User: The target is an IPT/TIG domain-containing protein from a marine sediment metagenome, and the binder is a nanobody.

Target sequence, possibly a single domain: MGVKIGELTIALNGSNSSAISGRTLRTLSSIMIVAPAALDGTVTVQVPDGIGSSPTWVNLTRPSGSAAGHVDVTIGSSKAIILDSVPAHGLRVSSAASEDPAKVFPIFGEEKAHQ

Starting nanobody: QVQLQESGGGLVQAGGSLTLSCAVSGLISTIKAYGWFRQAPGKEREFVAAIRSRSGITYYTDSVKGRFTISRDNAKNTVFLQMNSLKPEDTAVYYCAAIEIVKKDNSFGPEDFDYWGQGTQVTVSS

Where do they meet?

Expert: The nanobody's CDR loops sit against target loops carrying L12, N13, S15, D40 and A96 through P101, with each chain numbered sequentially. All structures and binding outcomes here are computer predictions, not measurements.

User: The first trial is V102Y/N106S, in CDR3. V102 rests against target S98, backbone hydrogen-bonded to backbone, while N106 bonds to target S98 and the N13 backbone. Would this mature affinity?

Expert: No, predicted affinity erodes sharply, and no reliable complex emerges. Tyrosine may be too bulky or serine too short; the pair cannot tell us which.

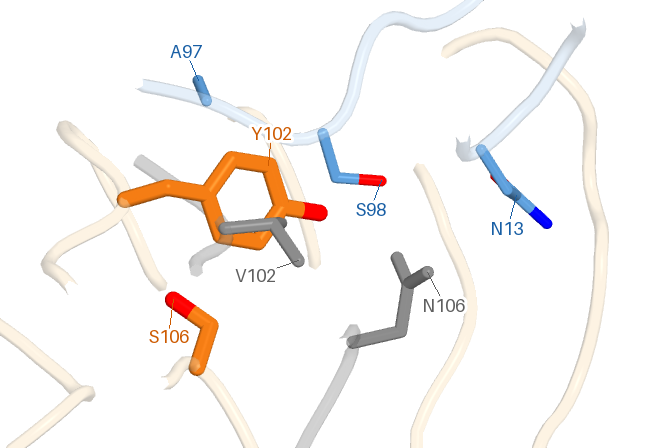
V102Y/N106S overlaid on the earlier pose near target N13, A97 and S98, with old side chains gray, new ones orange and target residues blue. The close-ups each come from a single predicted structure, whose polar contacts are dashed; some don't hold up in repeat predictions, and the text doesn't count them.

User: K103 only grazes target S98. How does K103L look for binding?

Expert: Poor; predicted binding deteriorates greatly, with no dependable pose. So faint a contact doesn't explain that.

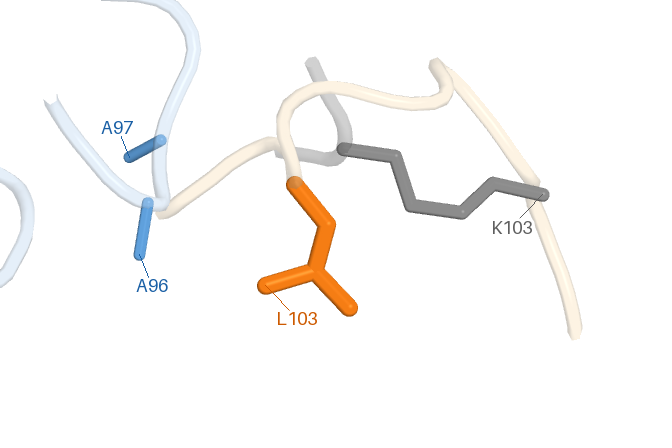
K103L beside target A96 and A97.

User: Y59, in CDR2, hydrogen-bonds to target N13, and N106 to target N13 and S98. Does Y59P/N106Y lose affinity?

Expert: Yes, much predicted affinity is lost, and the placement becomes uncertain. Both changes remove partners of target N13, and proline may also distort the nanobody's backbone.

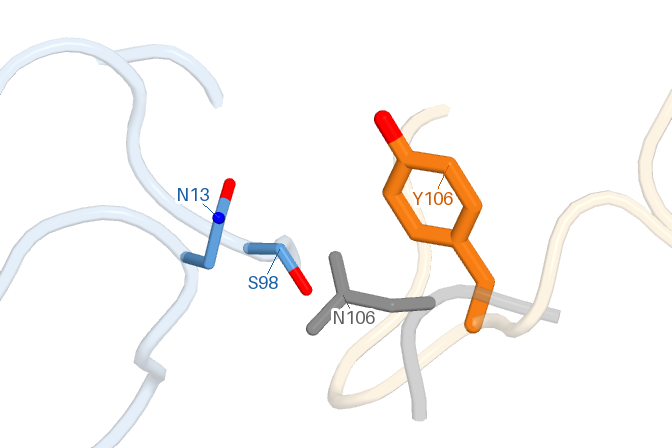
N106Y near target N13 and S98.

User: S55 touches target L12 and hydrogen-bonds to target D100, while I101 brushes target A97. Does S55R/I101D render the binder less effective?

Expert: Yes, far less effective in the model, which finds no convincing fit. Arginine might crowd the serine's spot, or aspartate might unsettle CDR3.

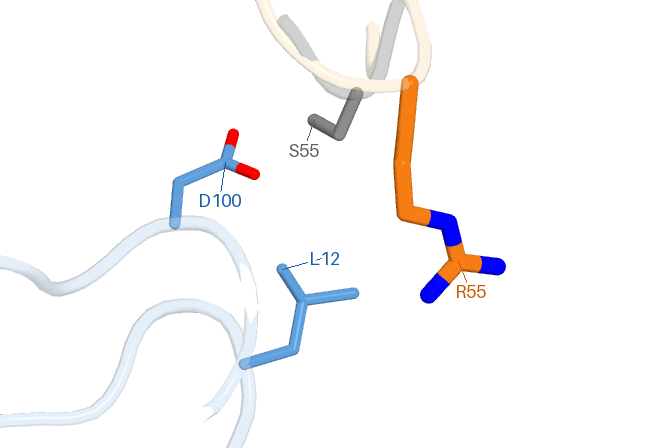
S55R overlaid on the earlier pose by target L12 and D100.

User: R54 lies against target P101. Would R54V count as affinity-maturing?

Expert: Yes, predicted affinity matures, and R54V is carried forward in the best design so far. V54 rests on target D100. Nearby, R52 gains a salt bridge to target D40, S55 a backbone hydrogen bond to target D100, and N106 closer contact with target N13. The arginine had no salt bridge to lose, and compact valine may let CDR2 settle closer.

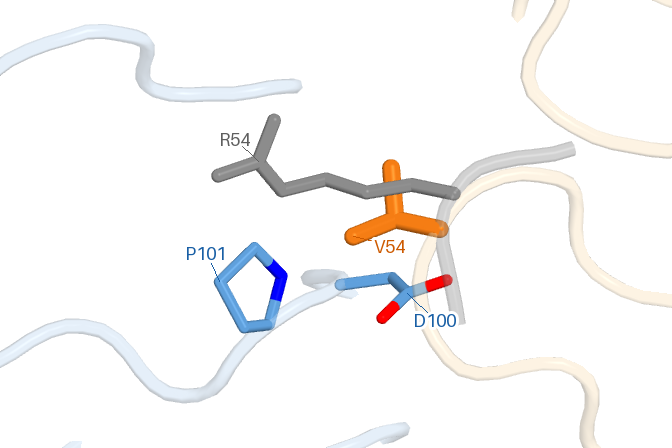
R54V beside target D100 and P101.

User: N106 now nestles against target N13, besides bonding to its backbone and to target S98. How does N106S alone look?

Expert: Poor; predicted binding is weaker. S106 holds no lasting contact, though K104 gains a backbone hydrogen bond with target A96. Serine is probably too short to bridge the two target loops as asparagine does.

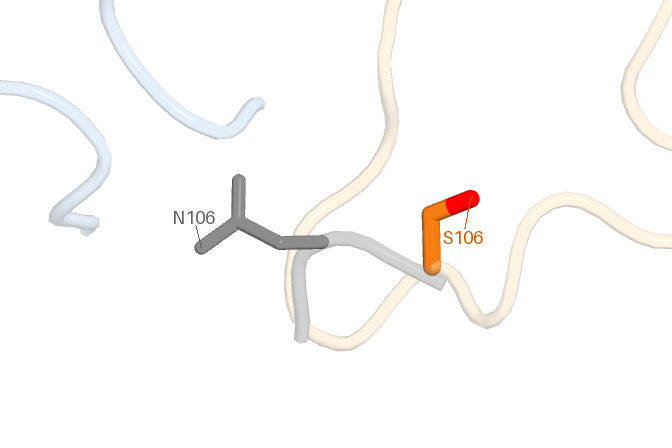
N106S, with the old binder overlaid on the new pose and no target residue close enough to draw.

User: Y59 bonds to target N13, and K103 skims target S98. Does Y59N/K103I lose affinity?

Expert: Yes, the predicted loss is large, leaving no trustworthy pose. Asparagine may fall short of target N13, but this is also another hydrophobic replacement for K103, so the cause stays open.

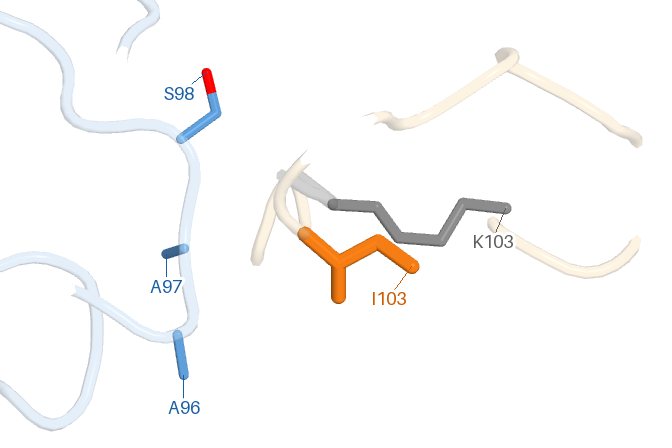
K103I near target A96, A97 and S98.

User: V102 sits against target S98 and pairs with its backbone. Does V102E make the binder less effective?

Expert: Yes, much less, with no credible complex predicted. Glutamate would bring negative charge near target D40, and may disturb a backbone pairing that suits small, branched valine.

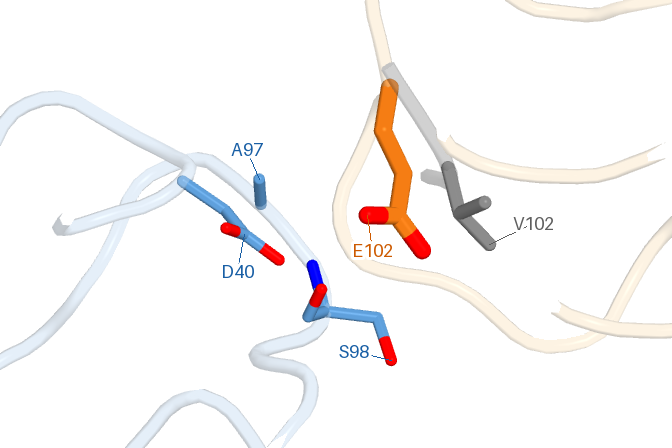
V102E overlaid on the earlier pose near target D40, A97 and S98.

User: R52 forms salt bridges with target D40 and D100 and hydrogen bonds with target N13 and S98. Would R52H mature affinity?

Expert: No, predicted affinity erodes severely, and the docking is unresolved. Shorter and mostly neutral, histidine probably cannot link both aspartates.

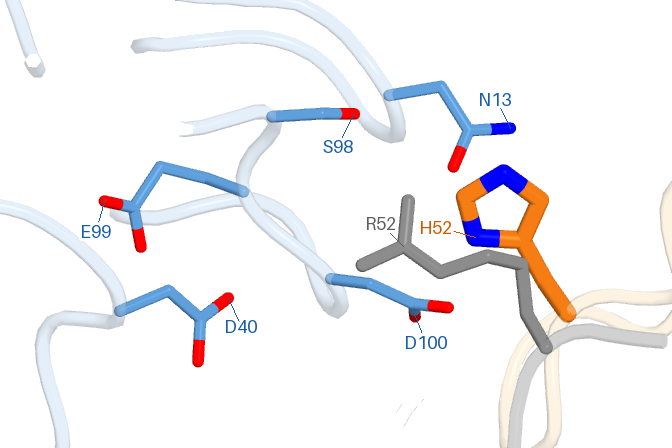
R52H among target N13, D40, S98, E99 and D100.

User: I57 touches target L12, and K104 lies along target S15, A96 and A97. How does I57Y/K104R look?

Expert: Promising: predicted binding improves greatly, and both changes join R54V in the best design so far. Y57 covers target L12 and N13. R104 keeps the lysine's contacts and adds hydrogen bonds to target N16, S94 and the S95 backbone. V54 gains contact with target P101 and a backbone bond to target D100, while K32 loses its salt bridge to target D40. The broad ring and arginine's several hydrogen-bond donors could both help, so neither gets sole credit.

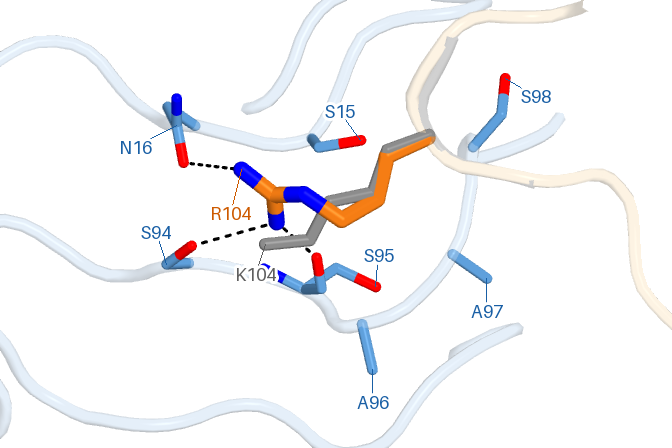
K104R among target S15, N16 and S94 through S98.

User: N106 still bonds to target S98 and the N13 backbone. Does N106F lose affinity?

Expert: Yes, predicted affinity falls steeply. F106 leans on target S98 but makes neither bond. Y57 loses contact with target N13, and R104 with target A96 and A97, though K32 regains its salt bridge. The ring seems to push its neighbors out of place.

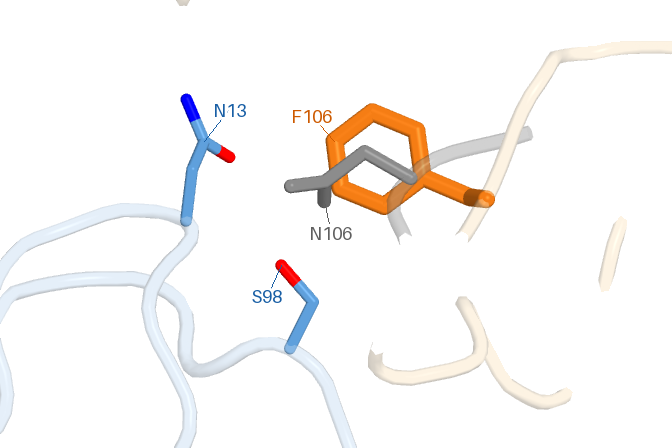
N106F near target N13 and S98.

User: Y57 covers target L12 and N13, and Y59 touches and bonds to that N13. Does Y57R/Y59L render the binder less effective?

Expert: Yes, far less; the model cannot place it reliably. Losing both rings and the Y59 hydroxyl plausibly loosens the hold on this loop.

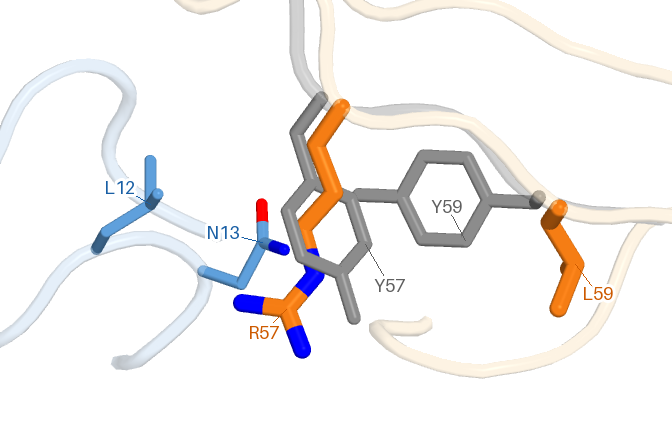
Y57R/Y59L beside target L12 and N13.

User: V102 keeps its contact and backbone bond with target S98. Would V102Y alone be affinity-maturing?

Expert: No, predicted affinity erodes badly, without a settled pose. Like glutamate, tyrosine is longer than valine, which suggests that room here is tight.

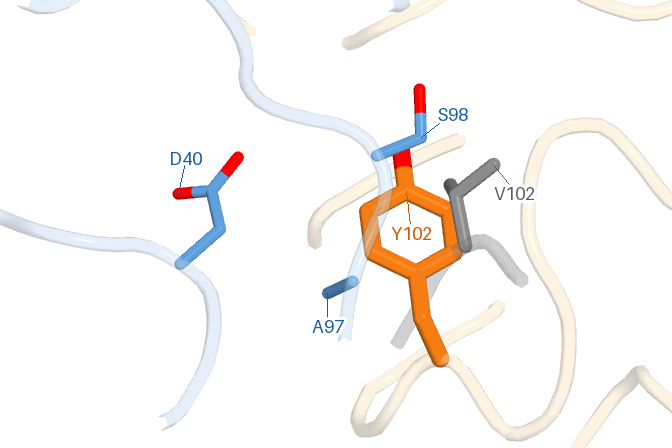
V102Y overlaid on the earlier pose near target D40, A97 and S98.

User: R52 links target N13, D40, S98 and D100, while Y57 lies over target L12 and N13. How does R52T/Y57D look?

Expert: Poor; predicted binding deteriorates drastically, and no clear arrangement emerges. Threonine lacks arginine's reach and charge, and aspartate is an unlikely partner for target L12. Either could be responsible.

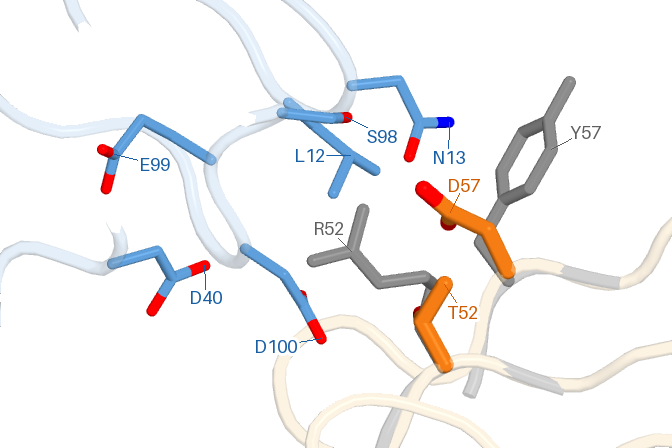
R52T/Y57D overlaid on the earlier pose around target L12, N13, D40, S98 and D100.

User: S55 touches target L12 and bonds to target D100, including through the backbone. Does S55F lose affinity?

Expert: Yes, heavily in the prediction, and the pose is uncertain. Phenylalanine removes the hydroxyl and adds bulk where probably only a small residue fits.

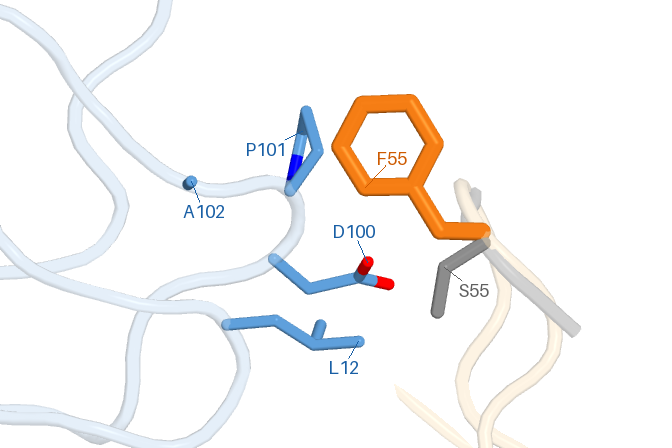
S55F overlaid on the earlier pose by target L12, D100, P101 and A102.

User: Does N106Y alone, replacing the asparagine bonded to target N13 and S98, make the binder less effective?

Expert: Yes, it is predicted to be much less effective. Y106 rests on target S98, but its hydroxyl restores neither bond. R104 loses contact with target A97, and K32 trades close packing on target D40 for a salt bridge. Asparagine's size and amide both appear to matter.

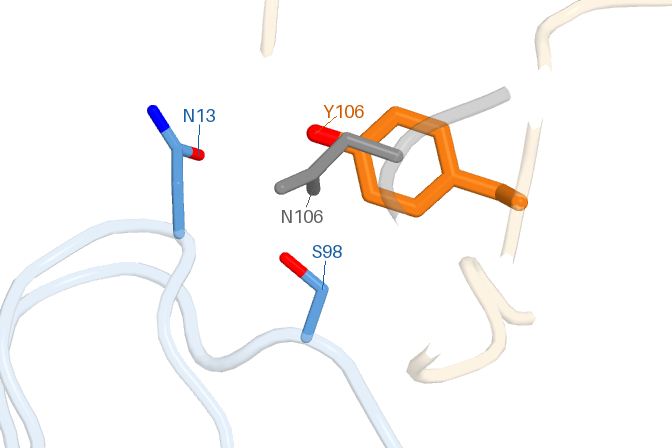
N106Y beside target N13 and S98.

User: S53 just brushes target D100. R104 lies along target S15, A96 and A97 and bonds to target N16, S94 and S95. Would S53I/R104G mature affinity?

Expert: No, predicted affinity erodes. I53 still only brushes target D100, and G104 has just faint contacts with target N13, S15 and A96 through S98. Losing the arginine's bonds is the likelier cause, though it isn't isolated.

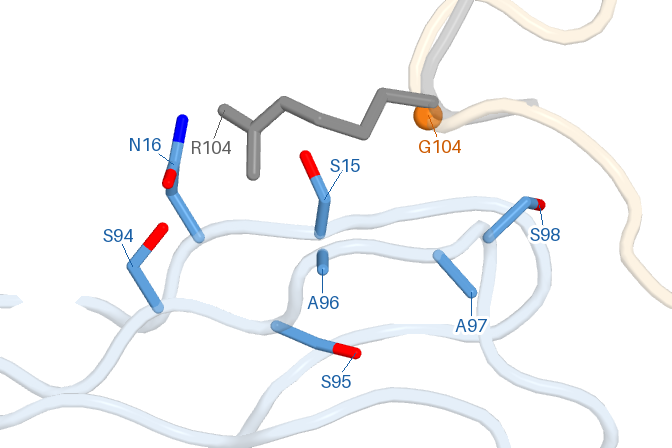
R104G near target S15, N16 and S94 through S98.

User: Which design is best overall?

Expert: R54V/I57Y/K104R, which has a confidently modelled interface and is predicted to bind far better than the start.

Its sequence: QVQLQESGGGLVQAGGSLTLSCAVSGLISTIKAYGWFRQAPGKEREFVAAIRSVSGYTYYTDSVKGRFTISRDNAKNTVFLQMNSLKPEDTAVYYCAAIEIVKRDNSFGPEDFDYWGQGTQVTVSS

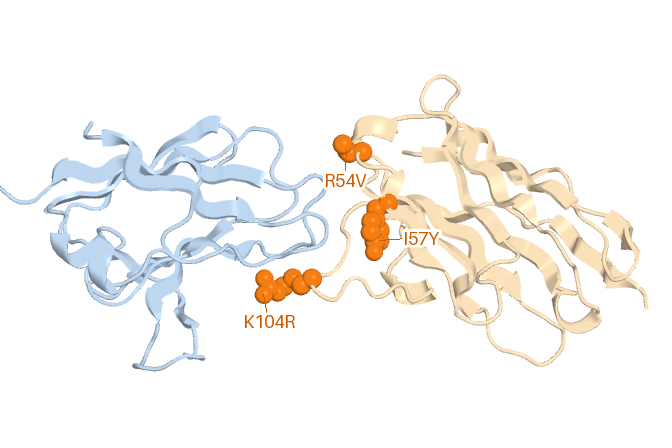
The whole final complex, with the target pale blue, the binder pale orange and the side chains changed by R54V/I57Y/K104R as orange spheres.

User: What does this target want from a binder?

Expert: The predictions favor a nanobody that ties the target's loops together, with long, positive R52 between target D40 and D100 and the N106 amide between target N13 and S98. They favor compact residues in close quarters: V54 and hydroxyl-bearing S55 at target D100, and V102 at target S98. Tyrosines at 57 and 59 over the target's L12–N13 loop, and R104 reaching target N16, S94 and S95, also fit well, though those positions were only changed in pairs.

They argue against shortening R52 or N106, adding bulk at nanobody positions 55, 102 or 106, and putting an acid at 102. Hydrophobic replacements for K103 are also best avoided, even though it makes so little contact.